Interviewer: The target is an aminoacyl-tRNA deacylase from Bacillota: MEFCSNNPLRAIAQLDEKSIGYELIYTPEPILSVKDGVRILAIEAGQTAPTLILNSDSGFYAAIVSGARGKLDFKLLAKLLGCQRVELATKKDVQATIGFTPGQVPLTGHGLPCILDQMLLKYDFVYGGTGQGAVTLKIKPQALYAVNRVIAELHC

The starting minibinder is: VSDEELDELFSKVKVSKKTIERIKKMPEKDKEELVRLVRALMEGGMKNFKITVIFPGFGVGTIPPPDSPEAEEEEEN

Folding the sequences together gives this model.
């Protein structure tokens, strides 16, 4: 299967197929961080939903994390996943594994098992990547369960 | 992207006249990027997309899918 980092179709294909409401936000200035999202979209940091790729002894995972969560506890993540070691995947590993650039990882369509941050669930809408910095995906956070294999959750 | 190409593309989706005019005034790089997005969605068979375009200093416009009954209008500033 071929990934195309300049084409957001993969990020929304399941949403569209399942008729789950979504909105794409085009911003001439690309959004590449939580800070960019807050400034450009005029939203709360907590509504930003960056997807971080984790490398572990049991494989790669996608952690969909609220921009308000703060520093991740990798020892806690290892315990949650039942493995010995968890760290952020390198830029090279992210590109090789799912074909996306860190900071632009889509909310879905990456094909990885997911950890979902429950802090996101308190918002009506959350904002995350599509594989392209100029295009942000806005969805109800509950939709993330429908289009991802969520295997664990970060608790509030 | 020429004005004629934009008019042809946006004849297939019901985008407001005001939003089309704002898109025509975008820098060429941004117009090409936005058109590429819209074409990819249409050619990929996406039926339920809504694109909100942020125009710095002017507000927002929307680009609906081809089968949408109407596009949202922006309030005039």
């Amino acid at each position: 299967m071929e990934f195309c980092s300049n084409n957001p179709l993969r990020a929304i294909a399941q949403l569209d197929e399942k008729s789950i409401g979504y909105e794409l936000i085009y911003t001439p200035e690309p959004i590449l961080s939580v800070k960019d999202g807050v400034r450009i979209l005029a939203i709360e940091a907590g509504q930003t939903a960056p997807t971080l790729i984790l490398n572990s002894d049991s494989g790669f995972y996608a952690a969909i994390v609220s921009g308000a969560r703060g520093k991740l506890d990798f020892k806690l993540l290892a315990k949650l996943l039942g493995c010995q070691r968890v760290e952020l995947a390198t830029k090279k590993d992210v590109q090789a594994t799912i074909g996306f650039t860190p900071g632009q990882v889509p909310l879905t369509g990456h094909g990885l098992p997911c950890i979902l941050d429950q802090m996101l669930l308190k918002y009506d809408f959350v904002y995350g990547g599509t594989g392209q910095g100029a295009v942000t995906l806005k969805i109800k956070p509950q939709a993330l369960y429908a289009v991802n294999r969520v295997i664990a959750e970060l608790h509030c | 992207v020429s004005d004629e190409e934009l008019d042809e593309l946006f004849s297939k989706v019901k985008v407001s006249k005001k939003t089309i005019e704002r898109i025509k005034k975008m820098p060429e790089k941004d117009k090409e990027e936005l058109v590429r997005l819209v074409r990819a969605l249409m050619e990929g068979g996406m039926k339920n997309f809504k694109i909100t375009v942020i125009f710095p200093g002017f507000g927002v416009g929307t680009i609906p899918p081809p089968d949408s009954p109407e596009a949202e209008e922006e309030e005039e500033n």

Designer: All structures and outcomes here come from prediction, not from measurement.

Interviewer: What does the binder variant L37→M/N48→D/F49→I do?

Designer: Originally, L37 touches target P8 and V135, N48 hydrogen-bonds to target D16, and F49 lies against target Y22. Predicted affinity falls sharply. M37 shifts from P8 to target L9, I49 moves to target L24, and D48 loses the bonding to D16, possibly through charge repulsion.

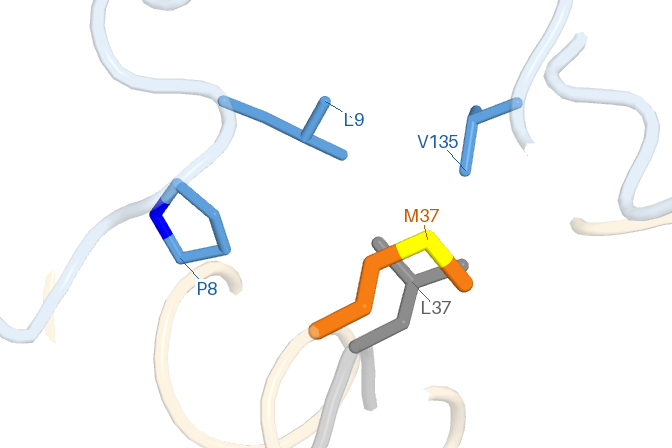
Binder L37→M beside target P8, L9 and V135, with the old side chain gray, the new one orange and target residues blue. These views use one predicted model apiece and draw its polar contacts as dashes; a bond that most other predictions lack is treated as absent in the text.

Interviewer: And E33→V/L41→V/N48→A?

Designer: Binder E33 hydrogen-bonds to target Y26, L41 meets target I12 and L24, and N48 holds target D16. Computed binding goes far down. V33 still touches Y26, but V41 and A48 hardly reach the target, so these smaller side chains probably leave gaps.

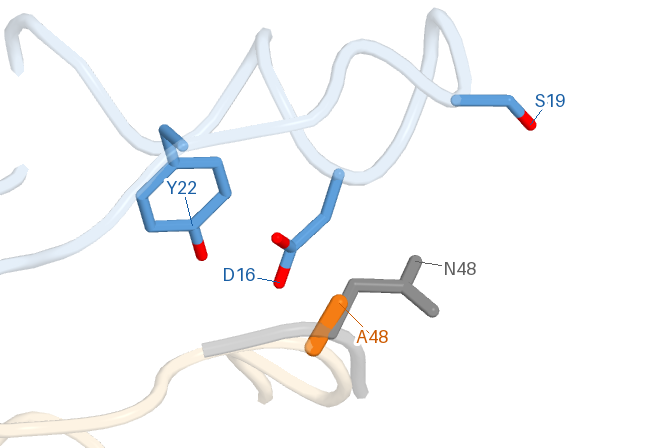
Binder N48→A beside target D16, S19 and Y22.

Interviewer: What about E33→K/A40→R/T52→I?

Designer: E33 bonds to target Y26, A40 grazes target N7 and L9, and T52 hydrogen-bonds to target E23. Predicted affinity holds steady. Those bonds disappear, but I52 keeps the backbone pairing with target L24 and Y26, and binder K50 gains a possibly compensating salt bridge to E23. The starting design remains the reference, our best so far.

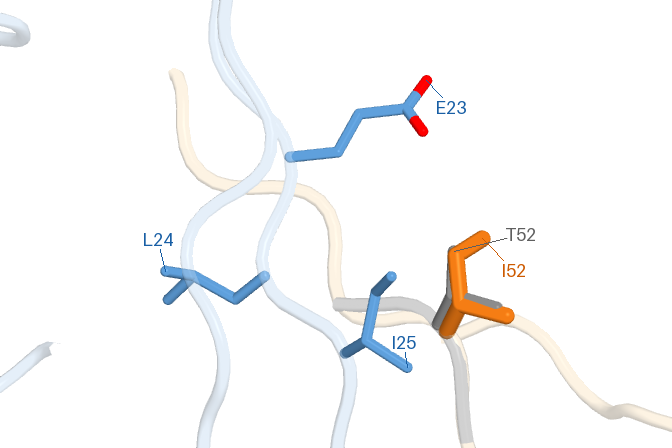
Binder T52→I beside target E23, L24 and I25.

Interviewer: How does D30→E/K47→I/N48→Q/F49→Y fare?

Designer: Through their backbones, D30 bonds to target Y26, K47 and N48 to target D16, and F49 to target Y22. This variant is less likely to bind, by the model. Q48 adds packing on target S19 and Y22, but Y49 loses its backbone bond and binder L41 leaves target I12, perhaps outweighing that gain.

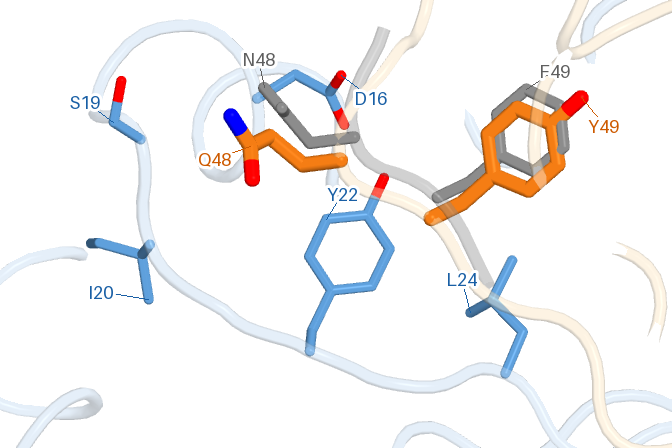
Binder N48→Q/F49→Y beside target D16, S19 and Y22.

Interviewer: And G45→Y/I51→V/T52→M/V53→F?

Designer: G45, I51 and V53 only brush the target, while T52 bonds to its E23, L24 and Y26. Predicted affinity decreases greatly. The new side chains reach target F3, L24, I25 and Y26 respectively, but the E23 bond goes, as does binder F49's bond to target Y22. Added bulk may disturb the fit.

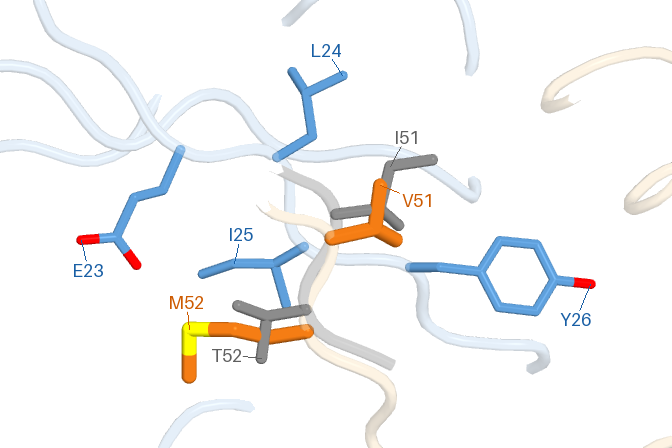
Binder I51→V/T52→M along target E23 to Y26.

Interviewer: What happens with D30→N/K47→R/F49→Q?

Designer: The original backbones bond to target Y26, D16 and Y22 respectively. Computed binding is essentially unchanged. R47 loses steady contact, but N30 adds hydrogen bonds to target Y26 and P28, and Q49 bonds to D16 while still touching Y22. Gains and losses seem to cancel.

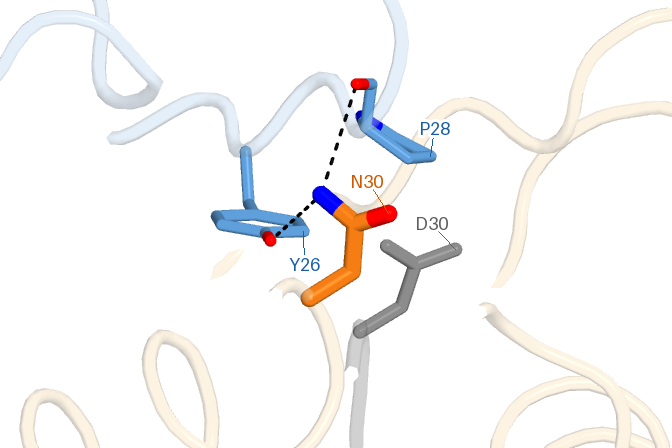
Binder D30→N beside target Y26 and P28.

Interviewer: And with L34→F/N48→S/T52→V?

Designer: L34 rests on target Y26, while N48 and T52 bond to target D16 and E23. Predicted affinity falls. F34 still meets Y26, and V52 makes the same contacts as the tolerated isoleucine. That leaves S48, which gives up the bonding to D16, as the likeliest cause.

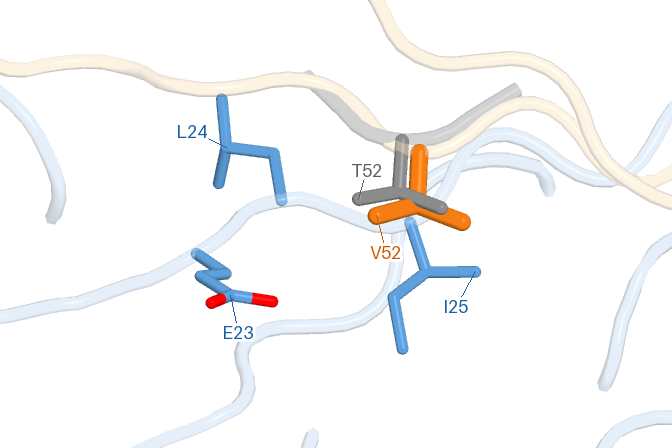
Binder T52→V beside target E23, L24 and I25.

Interviewer: What about L41→I/N48→H/I54→L?

Designer: Binder L41 touches target I12 and L24, N48 bonds to target D16, and I54 covers target I25 and T27. Predicted affinity rises, and this becomes the reference. H48 keeps the backbone bond to D16, packs against and hydrogen-bonds to target S19, and pairs with target Y22's backbone. I41 and L54 each shed packing, so histidine's polar ring plausibly helps by anchoring the loop, though no variant isolates it.

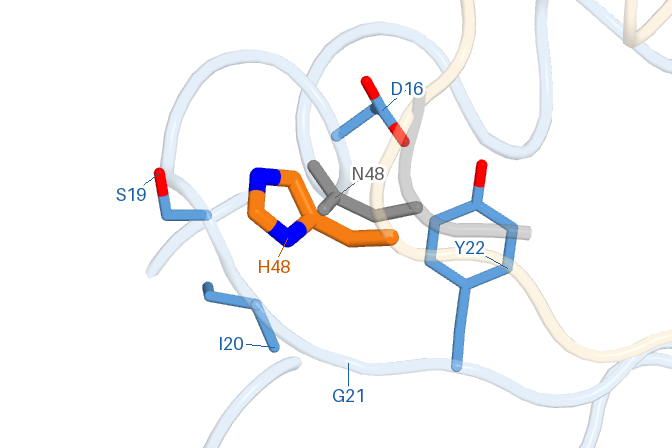
Binder N48→H beside target D16, S19 and Y22.

Interviewer: From that reference, what does H48→M/F49→Y/I51→Y do?

Designer: H48 engages target D16, S19 and Y22, F49 also touches Y22, and I51 grazes target L24. The variant is far less likely to bind, by the model. Its placement is too uncertain to read contacts from, so disruption of the loop is only a guess.

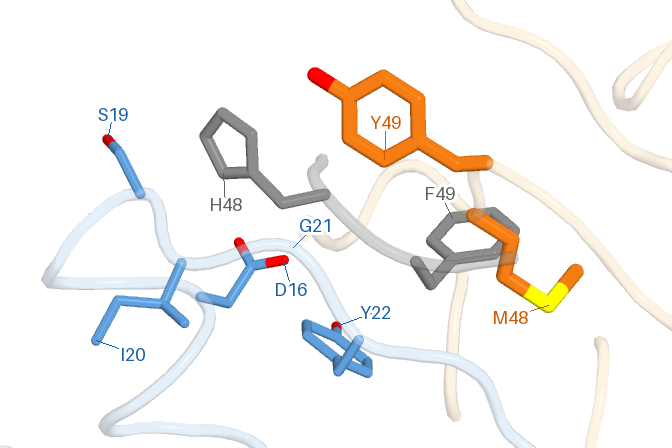
Binder H48→M/F49→Y, laid onto the reference's pose, beside target D16, S19 and Y22.

Interviewer: And D30→I/E33→L/K47→R/H48→G?

Designer: D30 and E33 bond to target Y26, K47 to target D16, and H48 to target D16, S19 and Y22. Computed binding goes down steeply. I30 and L33 lie against Y26, and R47 holds D16, but G48 retains only the backbone bond to D16. Glycine, with no side chain, may loosen the loop.

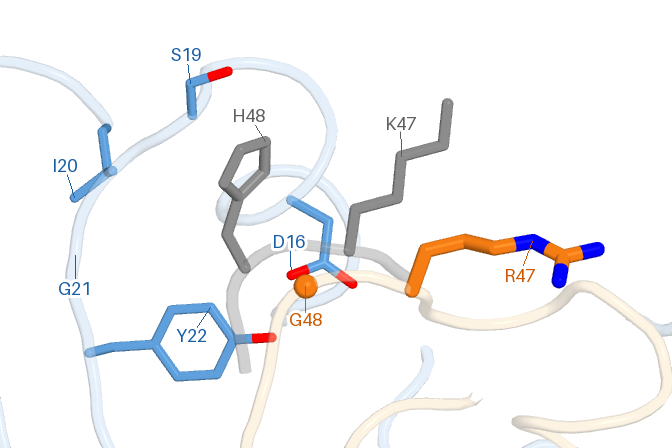
Binder K47→R/H48→G beside target D16, S19 and Y22.

Interviewer: How about L34→M/F49→L/V53→I?

Designer: L34 contacts target Y26, V53 skims it, and F49 lies on target Y22. There is a large decrease in predicted affinity. The replacements all pack against those partners, yet binder E33 loses its bond to Y26 and H48 leaves target S19. Even conservative replacements may displace their neighbours.

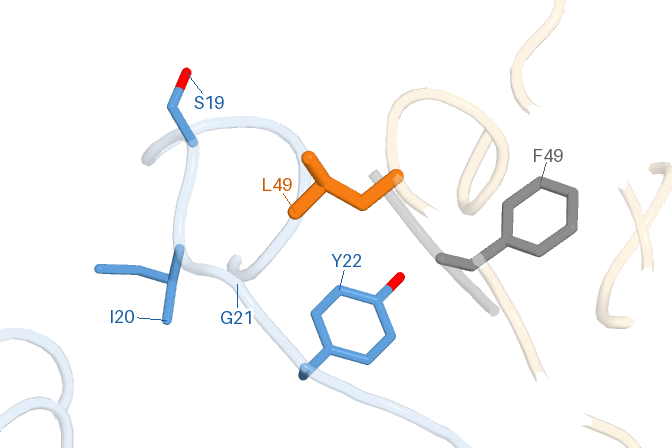
Binder F49→L beside target S19, G21 and Y22.

Interviewer: And L54→H/A71→E/E74→D?

Designer: L54 touches target T27 and pairs with target Y26's backbone, while A71 and E74 have no lasting contact. Predicted affinity stays level. H54 keeps that arrangement and adds target I25, suggesting that this position tolerates different side chains.

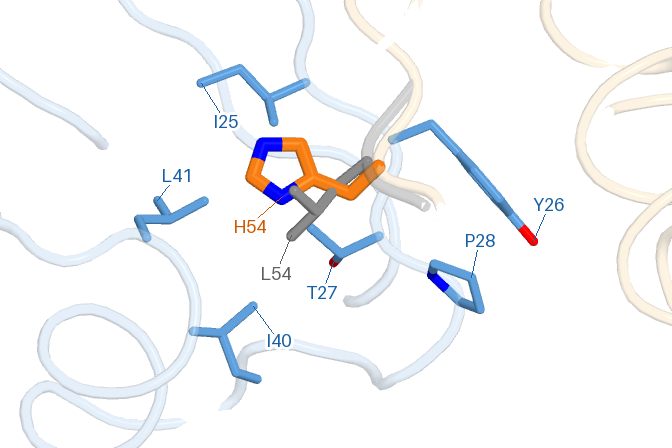
Binder L54→H beside target I25, Y26 and T27.

Interviewer: What comes of M26→H/D30→I/I41→W/M46→Y?

Designer: Binder M26 and D30 contact target Y26, I41 meets target L24, and M46 spans target L9, I12 and D16. Predicted affinity falls a long way. H26 disengages, I30 loses the backbone bond, W41 leaves L24, and Y46 leaves I12 despite bonding to L9. Binder H48's bonding also weakens, so the large rings may be crowding the loop.

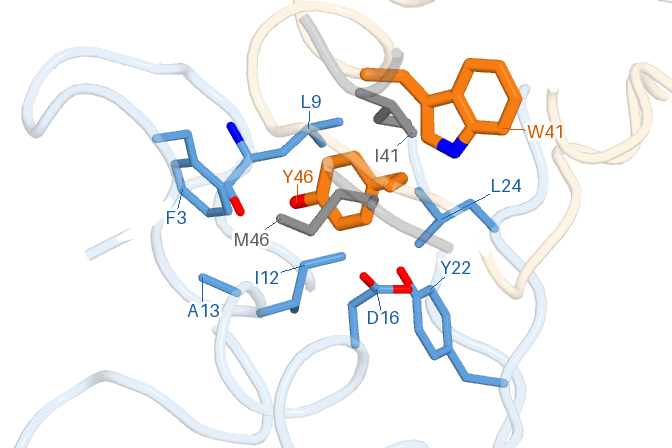
Binder I41→W/M46→Y beside target L9, I12, D16 and L24.

Interviewer: And E33→A/G45→N/V53→M?

Designer: E33 hydrogen-bonds to target Y26, while G45 and V53 graze target D16 and Y26. Computed binding hardly moves. A33 keeps only the packing, but binder D30 now bonds to Y26 through its side chain, perhaps standing in for the glutamate.

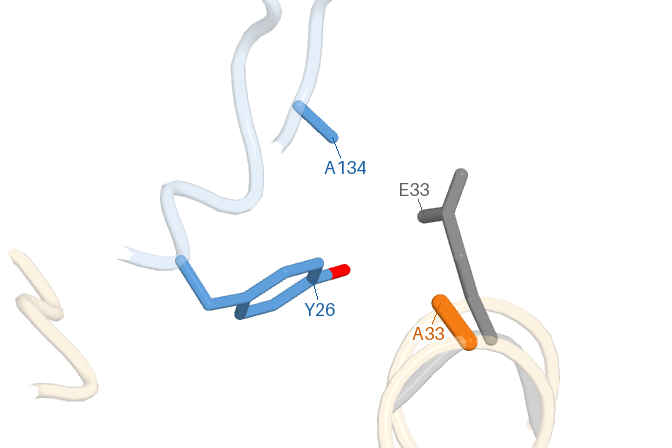
Binder E33→A beside target Y26 and A134.

Interviewer: What about L37→F/H48→A/L54→I?

Designer: L37 touches target P8 and V135, H48 holds target D16, S19 and Y22, and L54 meets target T27. By the model, this variant is much less likely to bind. F37 and I54 broaden their packing, but A48 keeps only D16, and binder M46 leaves target L9 and I12. Extra packing apparently cannot make up for the loop's lost grip.

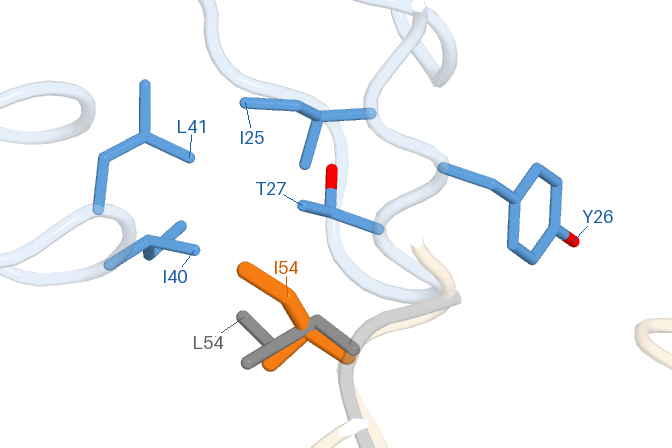
Binder L54→I beside target I25, Y26 and T27.

Interviewer: How does V35→A/I41→L/G44→A/P64→L fare?

Designer: Binder I41 touches target L24, G44 brushes target L9, and V35 and P64 make no consistent contact. Predicted affinity increases, making this the reference. Binder L41 keeps L24, and both it and A44 now pack against L9, although H48 loses its pairing with target Y22. Better burial of L9 and alanine's preference for helices could explain the gain, but the replacements' effects cannot be separated.

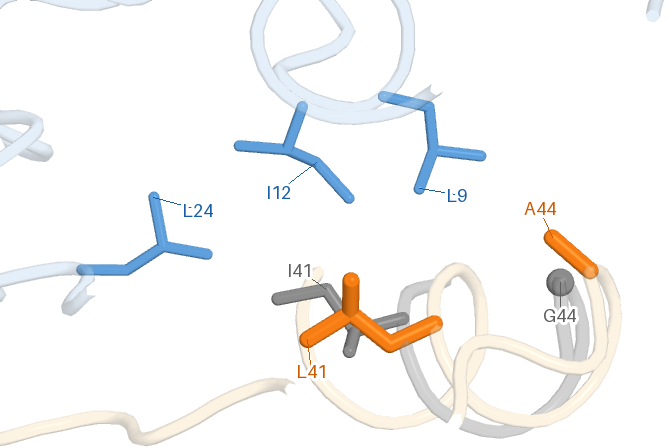
Binder I41→L/G44→A beside target L9, I12 and L24.

Interviewer: And L37→V/K50→T/P56→Y?

Designer: These residues rest on target P8, E23 and P28 respectively. Computed binding goes down. Y56 keeps P28, but V37 trades P8 for target V135, T50 leaves E23, and binder H48 loses its bond to target S19. The shorter, branched side chains may lack the necessary reach.

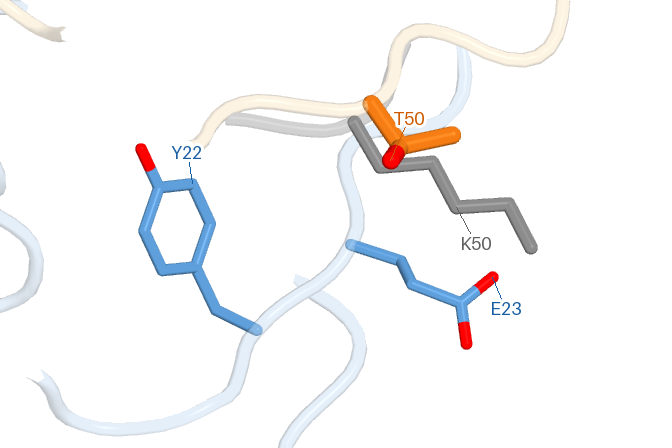
Binder K50→T beside target Y22 and E23.

Interviewer: Which design comes out best overall?

Designer: The one carrying V35→A/G44→A/N48→H/I54→L/P64→L, with position 41 back at leucine. Its predicted affinity is above the starting design's, and its interface is confidently modelled: VSDEELDELFSKVKVSKKTIERIKKMPEKDKEELARLVRALMEAGMKHFKITVLFPGFGVGTILPPDSPEAEEEEEN

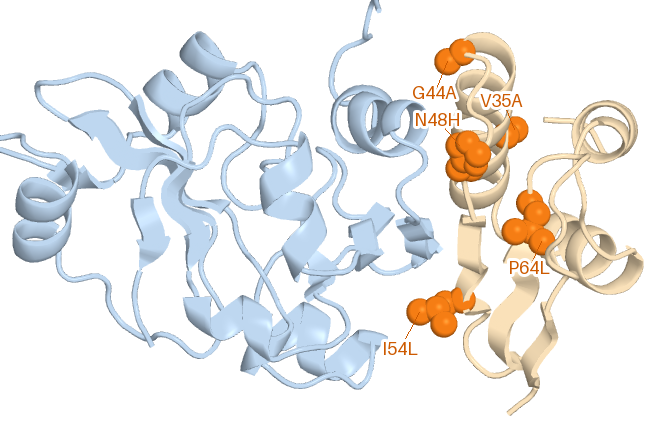
The final complex, with the target pale blue, the binder pale orange and side chains differing from the start as orange spheres.

Interviewer: So what does this target want from a binder?

Designer: The predictions favor a binder strand whose positions 50, 52 and 54 pair with the backbone of target L24 and Y26, with lysine 50 and threonine 52 beside target E23. In the loop, they favor histidine 48 against target D16 and S19, flexible methionine 46 over target L9 and I12, and phenylalanine 49 on target Y22, though glutamine is tolerated there. The helix does best with leucines at 34, 37 and 41 and alanine at 44, covering target Y26, P8, L24 and L9, plus a polar side chain at 30 or 33 near Y26. Positions 33 and 54 accept varied chemistry.

The predictions argue against small or acidic residues at 48, valine or tryptophan at 41, and replacing leucine 34 or 37. Because replacements always come in groups, these preferences are inferences, but added packing repeatedly fails to improve computed binding when the loop loses its hold on target S19.